The target is the probable chemoreceptor glutamine deamidase CheD from Planctomycetota.

Target sequence: MHSLANPGTIPVKGQAINVGMGQIATGDRATQFTSVLGSCVAVVLWHPRLSLAAIAHVVLPKSHGQNGQPGKFADTAIPYMLEQLARMGCPKPGLVAKIAGGANMFRVGGPLQIGDDNVATIREILKMAGIPITAEDVGGTHGRKITFTCSTGEMLIEIAGEKAKVI

Starting minibinder sequence: MKEIKKKLKKSVKKLEKDKDVTDDVDKIHDEHRKIFEDNGGNMSSGNTTALIMLEDLPIAMDKPKETILKMLQMTIDKLD

Backbone model:
């Protein structure tokens, strides 16, 4: 089993690692991550000096004690990412975050907005961890594809029918 | 995608009769997870929006019936 990528994918040099729902991956200077997002949020923790990063494809804000994929919930994903980065020799000081996603594609109002809940919880956890969010592209009603390049820290955002942007 | 659309329409009818459709939606999502993964790079496809909506549907099965019906119908409307 490939611990860093989709189970059905064999990594090829120069290809981005696709990060699906509830998955976490880590990477170095040679790595790109891709993820396609609806109400889920991609959280990238990036060390600019070391060119090391982790990404989580967060599905729901809180685990409520559930076991399983640590990347599925914001409250388990971020601590797990920090642990994995530490195992690579990447300290928490110096990390920055970029986040994207959290759309309300069904345009559901009120407290049923999973995307907004994900974003709010992720912001709270990152604040408590002392990790600044240096860029974000969240909310709205459209799905996103992101491509994050570990060597540059750039996150490319693609939305159907719109010009791509980098954050 | 015709098969997905047909299964979603069956789920709408089943939910209108107050039956639980959580397993039905999970199966639809599982059947197209590979297509979603393979299509992850192509934001030009007309089906990309529907595929992303299919990703979100299982997450929302704890919502009120009327909300789930609306979400199912919106996904159906985005399919070719």
């Amino acid at each position: 089993m490939h611990s860093l990528a989709n189970p059905g994918t064999i990594p090829v040099k120069g290809q981005a690692i696709n990060v699906g729902m509830g998955q976490i991956a880590t990477g170095d200077r040679a790595t790109q991550f891709t993820s396609v997002l609806g109400s889920c949020v991609a959280v990238v923790l990036w060390h600019p000096r070391l060119s090391l990063a982790a990404i989580a494809h967060v599905v729901l804000p809180k685990s409520h004690g559930q076991n399983g994929q640590p990347g599925k919930f914001a409250d388990t994903a971020i601590p797990y990412m920090l642990e994995q980065l530490a195992r690579m020799g990447c300290p928490k000081p110096g990390l920055v975050a970029k986040i994207a996603g959290g759309a309300n594609m069904f345009r559901v109002g009120g407290p049923l907005q999973i995307g907004d809940d994900n974003v709010a919880t992720i912001r709270e956890i990152l604040k408590m961890a002392g990790i600044p969010i240096t860029a974000e592209d969240v909310g709205g009603t459209h799905g996103r594809k992101i491509t994050f390049t570990c060597s540059t820290g750039e996150m490319l955002i693609e939305i159907a029918g719109e010009k791509a942007k980098v954050i | 995608m015709k098969e997905i659309k047909k299964k979603l329409k069956k789920s709408v009818k089943k939910l209108e009769k107050d039956k639980d459709v959580t397993d039905d939606v999970d199966k639809i999502h599982d059947e197209h997870r590979k297509i979603f993964e393979d299509n992850g790079g192509n934001m030009s496809s007309g089906n990309t929006t529907a595929l992303i909506m299919l990703e979100d549907l299982p997450i929302a099965m704890d919502k009120p019936k009327e909300t789930i019906l609306k979400m199912l119908q919106m996904t159906i409307d985005k399919l070719d």

All structures and binding changes here are computed predictions, and none has been checked by experiment.

Q: Round 1 edits the binder's helix 3, changing Thr48 to Ile and Met53 to Leu. Thr48 has no consistent partner, while Met53 rests on the target's Met105 and Phe106. How does the pair fare?

A: It ranks worse than the starting design, which stays. Leu53 keeps the same partners and Ile48 only grazes target Val36 and Lys145, while binder Met43 loses contact with target Lys145 and Glu158. The added bulk may disturb more packing than it supplies.

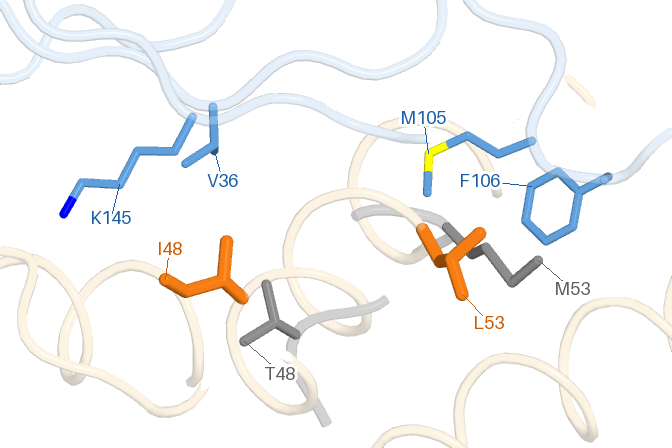
Thr48 to Ile and Met53 to Leu, with old side chains gray, new ones orange, and target Val36, Met105, Phe106 and Lys145 blue. In every panel, a dashed line is a polar contact in that particular model; the text goes by what most predictions agree on, which may be fewer bonds.

Q: The binder's loop residue Lys63 touches target Leu112, and Met71 in its helix 4 touches target Phe106 and Val108. What about Lys63 to Trp with Met71 to Ile?

A: These edits are predicted to diminish binding and are dropped. The binder can no longer be placed reliably, so contacts cannot explain the result.

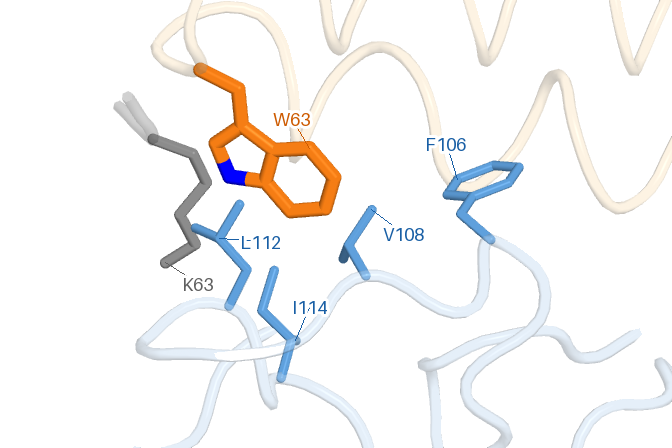
Lys63 to Trp, with target Phe106, Val108, Leu112 and Ile114.

Q: Round 3 combines Thr48 to Ile, Ile52 to Ala and Met74 to Gln. Thr48 is unengaged, Ile52 in helix 3 meets target Val36, Met105 and Gly143, and Met74 in helix 4 meets target Phe106. What happens?

A: The ranking is about the same, and the starting design remains. Ala52 keeps only Met105, but Ile48 settles against target Val36 and Lys145, and Gln74 hydrogen-bonds to the backbone of target Arg107. Gains and losses plausibly cancel.

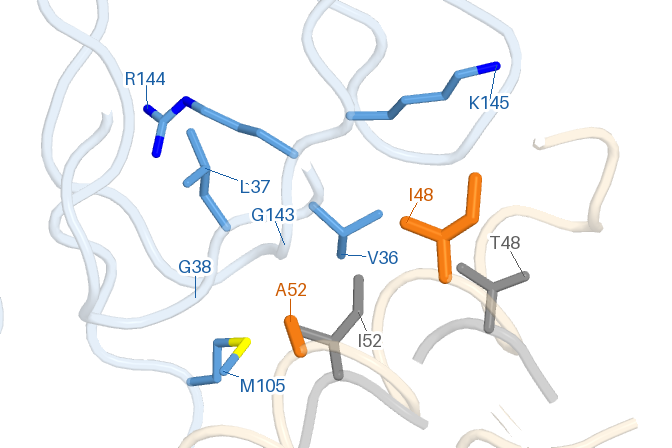
Ile52 to Ala and Thr48 to Ile, with target Val36, Met105, Gly143 and Lys145.

Q: What if Ile52 to Ala comes with Met53 to Leu instead? Together the old residues cover target Val36, Met105, Phe106 and Gly143.

A: This version is inferior by the score and is set aside. The binder shifts, with Ala52 losing target Val36, Leu57 losing target Phe106 and Thr67 losing target Val108. Reshaping adjacent side chains may unsettle how the helix sits.

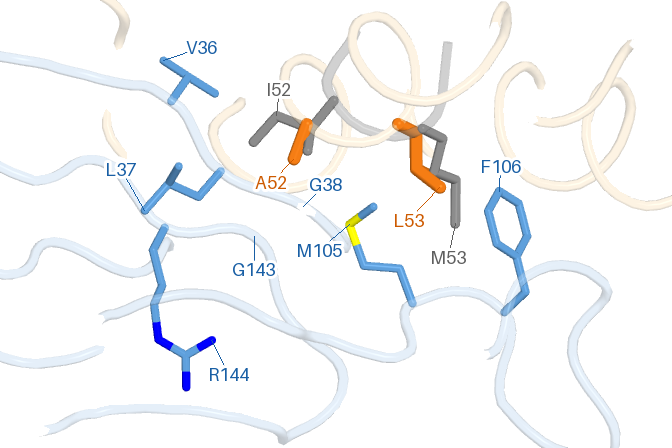
Ile52 to Ala and Met53 to Leu, with target Val36, Met105, Phe106 and Gly143.

Q: Round 5 tries Asp56 to Ser, Thr67 to Phe and Lys70 to Asp. Asp56 in helix 3 touches target Gly38 and hydrogen-bonds to the side chain and backbone of target Ser39. In helix 4, Thr67 meets target Val108, and Lys70 skims target Phe106 and Arg107. What follows?

A: The edits are predicted to destabilize the complex greatly and are discarded. No dependable placement emerges. Losing the aspartate's hydrogen bonds is one possible cause, though the other edits could contribute.

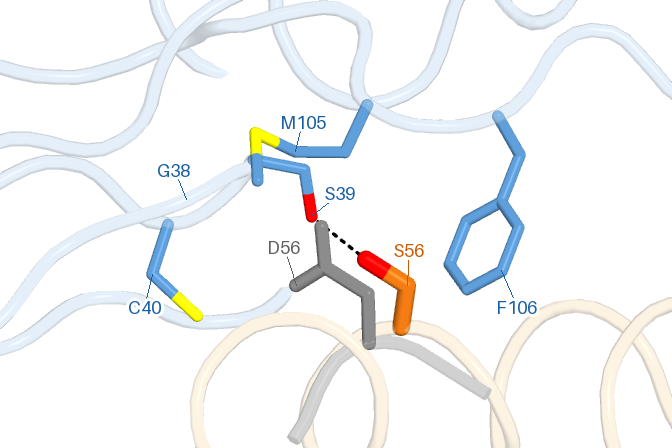
Asp56 to Ser, with target Gly38, Ser39 and Cys40.

Q: How about Ile52 to Met, Glu55 to Phe and Lys63 to Met? Ile52 lies against target Val36, Met105 and Gly143, Glu55 in helix 3 against target Met21, and Lys63 against target Leu112.

A: The design ranks far worse, so the start is still the best design so far. The modelled placement is too uncertain to show why, although a bulky ring at 55 might crowd the interface.

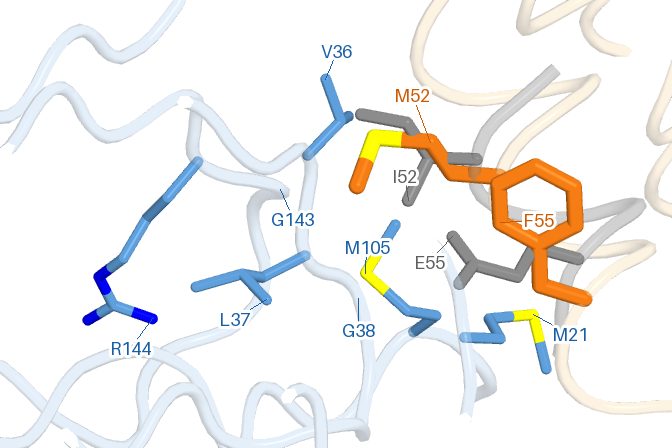
Ile52 to Met and Glu55 to Phe, with target Met21, Val36 and Met105.

Q: Round 7 brings His29 to Tyr, Glu55 to Gln and Leu57 to Val. His29 in helix 2 brushes target Met21, Glu55 rests on it, and Leu57 in helix 3 contacts target Phe106. What is the effect?

A: The trio is predicted to boost binding and is carried forward. Gln55 keeps Met21 and hydrogen-bonds to the backbone of target Val36, while Tyr29 has no regular partner and Val57 only grazes Phe106. Glutamine's amide can donate a hydrogen bond where charged glutamate cannot, which may explain the gain, but this edit is not tested alone.

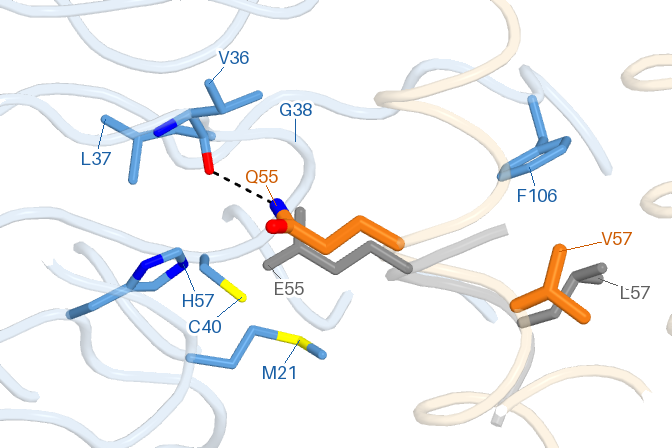
Glu55 to Gln and Leu57 to Val, with target Met21, Val36 and Phe106.

Q: Next come Met53 to Ser, Ile59 to Phe and Met74 to Ala. Both methionines touch target Phe106, Met53 also meets target Met105, and Ile59 in helix 3 sits among target Val59, Leu60 and Ile114. How do they do?

A: They are predicted to be very harmful and are dropped. Ser53 loses Met105, Ala74 disengages, and Phe59 trades Leu60 and Ile114 for target Met21. Stripping nonpolar cover from this greasy patch is the likely cost.

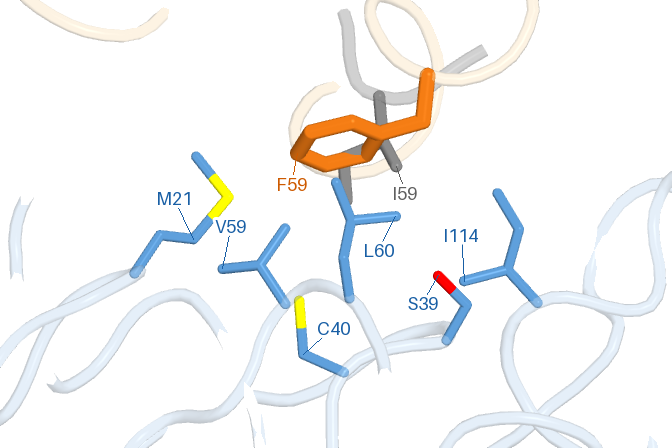
Ile59 to Phe, with target Met21, Val59, Leu60 and Ile114.

Q: Round 9 pairs Phe36 to Tyr, in helix 2, with Ile52 to Ala. Both old residues contact target Val36, and Ile52 also reaches target Met105 and Gly143. Where does this land?

A: It is superior by the score and becomes the best design so far. Tyr36 hydrogen-bonds to target Thr34 and touches target Asn18. Ala52 retains only Met105, but binder Thr48 and Leu51 now meet target Val36, even as binder Met43 loses its packing. The new hydroxyl and the smaller side chain may together let the helices settle differently.

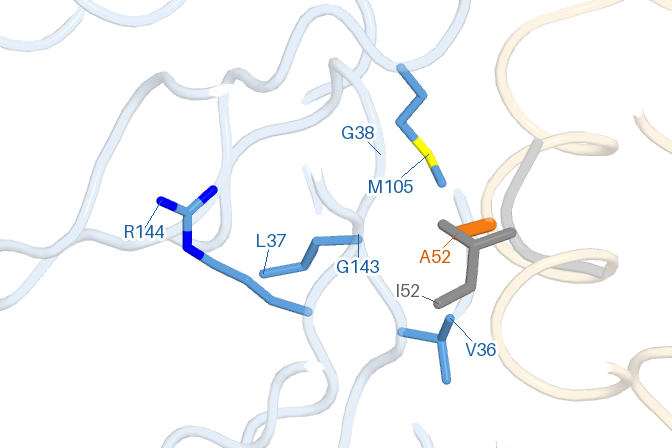
Ile52 to Ala, with target Val36, Met105 and Gly143.

Q: Binder Asp56 still hydrogen-bonds to target Ser39, and Ile59 touches target Val59 and Ile114. What do Asp56 to Leu and Ile59 to Val do?

A: They are predicted to diminish binding, and neither is kept. Leu56 reaches target Phe106 and Ile114 but loses the bonds to Ser39, and the new valine contacts only target Leu60. Together with round 5, this suggests that Ser39 favors a hydrogen-bond acceptor with aspartate's reach.

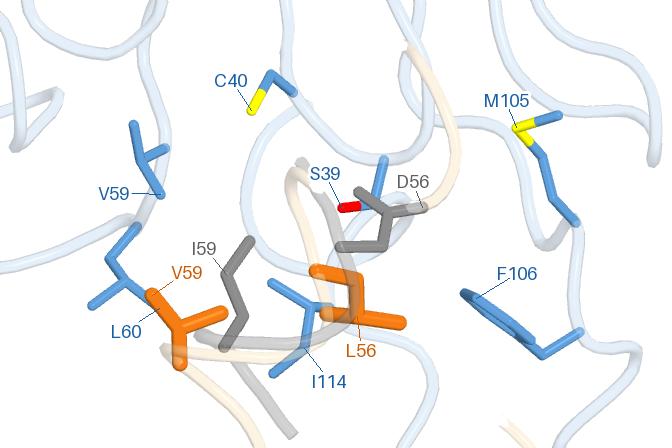
Asp56 to Leu and Ile59 to Val, with target Ser39, Leu60, Phe106 and Ile114.

Q: Round 11 tests Tyr29 to Leu and Gln55 to Leu. By now Tyr29 hydrogen-bonds to the backbone of target Met21, as Gln55 does to that of target Val36. How do the leucines compare?

A: They rank worse and are left behind. Leu29 only skims Met21, while Leu55 lies against Met21 and Val36. Both backbone bonds disappear, and nonpolar contact apparently does not replace them.

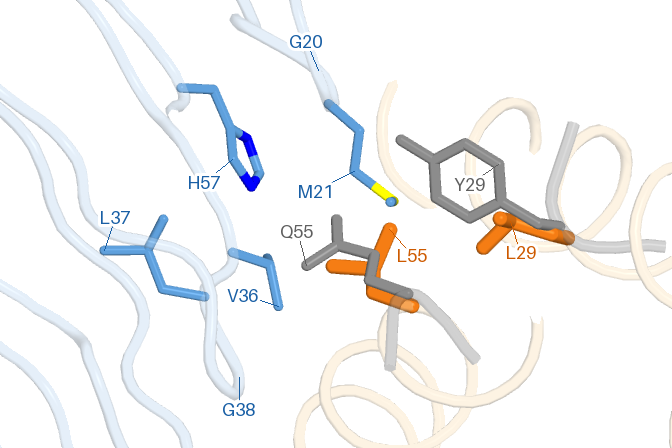
Gln55 to Leu and Tyr29 to Leu, with target Met21 and Val36.

Q: What about Arg33 to Met, Tyr36 to Phe and Ala52 to Ile? Arg33 in helix 2 brushes target Asn18 and Gly20, Tyr36 engages target Asn18, Thr34 and Val36, and Ala52 touches target Met105.

A: The set is predicted to be harmless but no real help, and is not adopted. The bond to Thr34 goes, while Met33 and Ile52 reach target Val36 and binder Met43 recovers some packing. These may be comparable ways to cover the same surface.

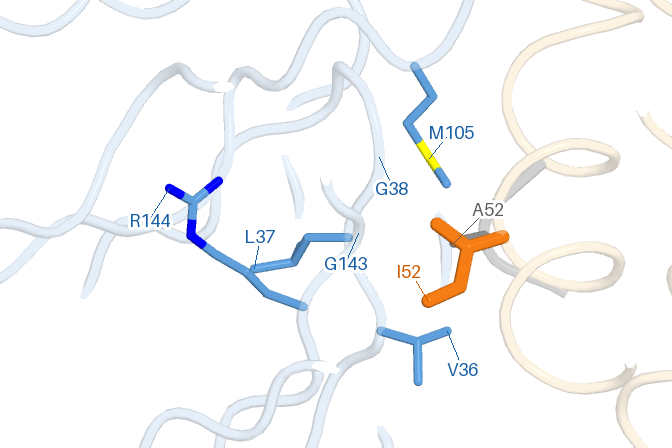
Ala52 to Ile, with target Val36, Met105 and Gly143.

Q: Round 13 changes Arg33 to Asp and Glu37 to Asp in helix 2. Arg33 grazes target Asn18 and Gly20, and Glu37 hydrogen-bonds to that same Asn18. What results?

A: The pair is predicted to stabilize the complex and is kept. Asp33 takes over the bond to Asn18, with Asp37 still touching it, and binder Gln55 adds bonds to target His57 and the backbone of target Gly38. Short acidic side chains may fit around the asparagine's amide more comfortably.

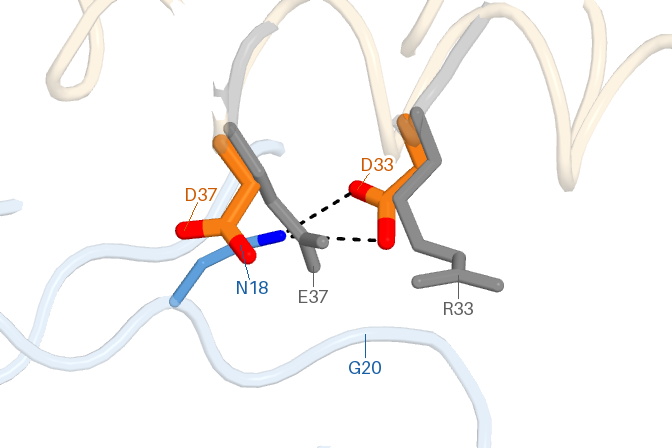
Glu37 to Asp and Arg33 to Asp, with target Asn18 and Gly20.

Q: Binder Tyr29 leans on target Met21 and bonds to its backbone, while Ala52 meets target Met105. What comes of Tyr29 to Phe with Ala52 to Val?

A: The result is far inferior by the score and is discarded. Val52 adds target Val36, but Phe29 disengages, and binder Asp33 and Tyr36 lose their bonds to target Asn18 and Thr34. Since position 52 has accommodated both alanine and isoleucine, the missing hydroxyl at 29 is the likelier cause.

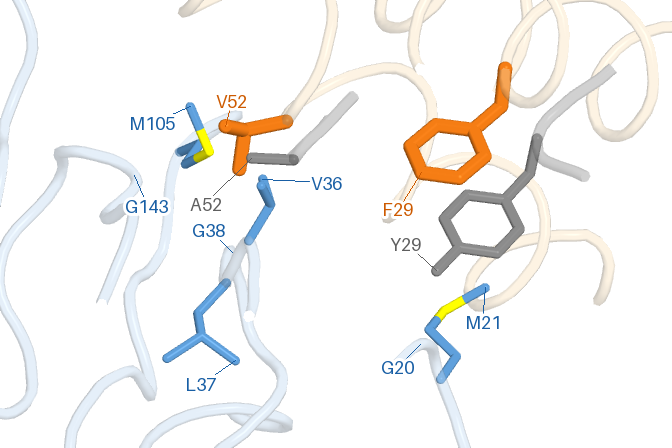
Ala52 to Val and Tyr29 to Phe, with target Met21, Val36 and Met105.

Q: Round 15 makes the edits His32 to Phe, Thr48 to Ile and Met53 to Leu. His32 in helix 2 has no lasting target contact, Thr48 touches target Val36, and Met53 touches target Met105 and Phe106. How does it fare?

A: It ranks better, and all three edits are kept. Ile48 spans target Val36 and Lys145, Leu53 retains the methionine's partners, and Phe32 stays unengaged. The same edits at 48 and 53 rank worse in round 1, so context seems to matter. Ala52 may leave room for Ile48, as round 3 hints, though Phe32 could also act within the binder.

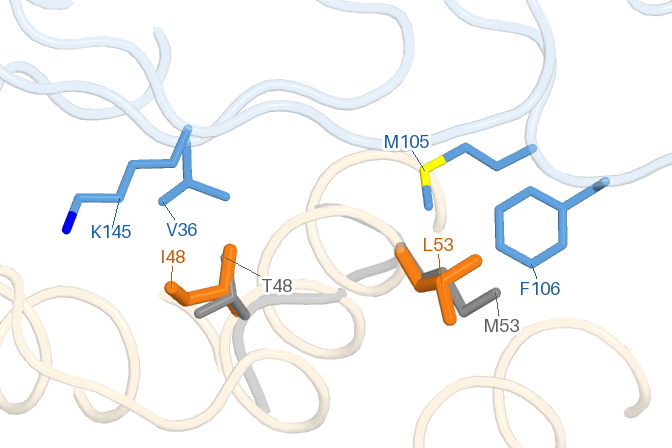
Met53 to Leu and Thr48 to Ile, with target Val36, Met105, Phe106 and Lys145.

The round 15 design is the best overall and ranks far better than the start. It carries His29 to Tyr, His32 to Phe, Arg33 to Asp, Phe36 to Tyr, Glu37 to Asp, Thr48 to Ile, Ile52 to Ala, Met53 to Leu, Glu55 to Gln and Leu57 to Val.

Final sequence: MKEIKKKLKKSVKKLEKDKDVTDDVDKIYDEFDKIYDDNGGNMSSGNITALALLQDVPIAMDKPKETILKMLQMTIDKLD

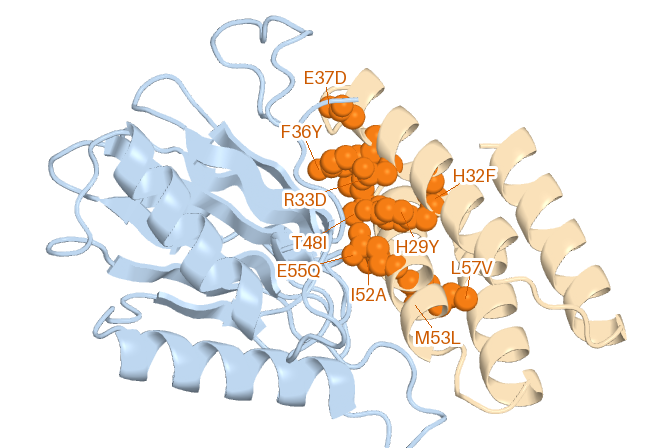
The final complex, with the target pale blue, the binder pale orange and side chains that differ from the start as orange spheres.

Against CheD, the predictions favor well-placed hydrogen bonds beside nonpolar packing. On the binder's helix 2, that means tyrosines at 29 and 36 for the target's Met21 backbone and Thr34, and aspartates at 33 and 37 around target Asn18. On helix 3, it means Gln55 for the target's Val36 backbone and His57, and Asp56 for target Ser39.

The favored nonpolar contacts put binder Ile48 and Leu51 on target Val36, a small Ala52 beside target Met105, and binder Ile59 among target Met21, Val59 and Ile114. Binder Leu53, Met71 and Met74 cover target Phe106.

Because the edits come in groups, each preference is an inference. Still, the predictions argue against purely nonpolar side chains at binder positions 29, 55 and 56, against shortening Asp56, and against shrinking 53 and 74 while enlarging 59.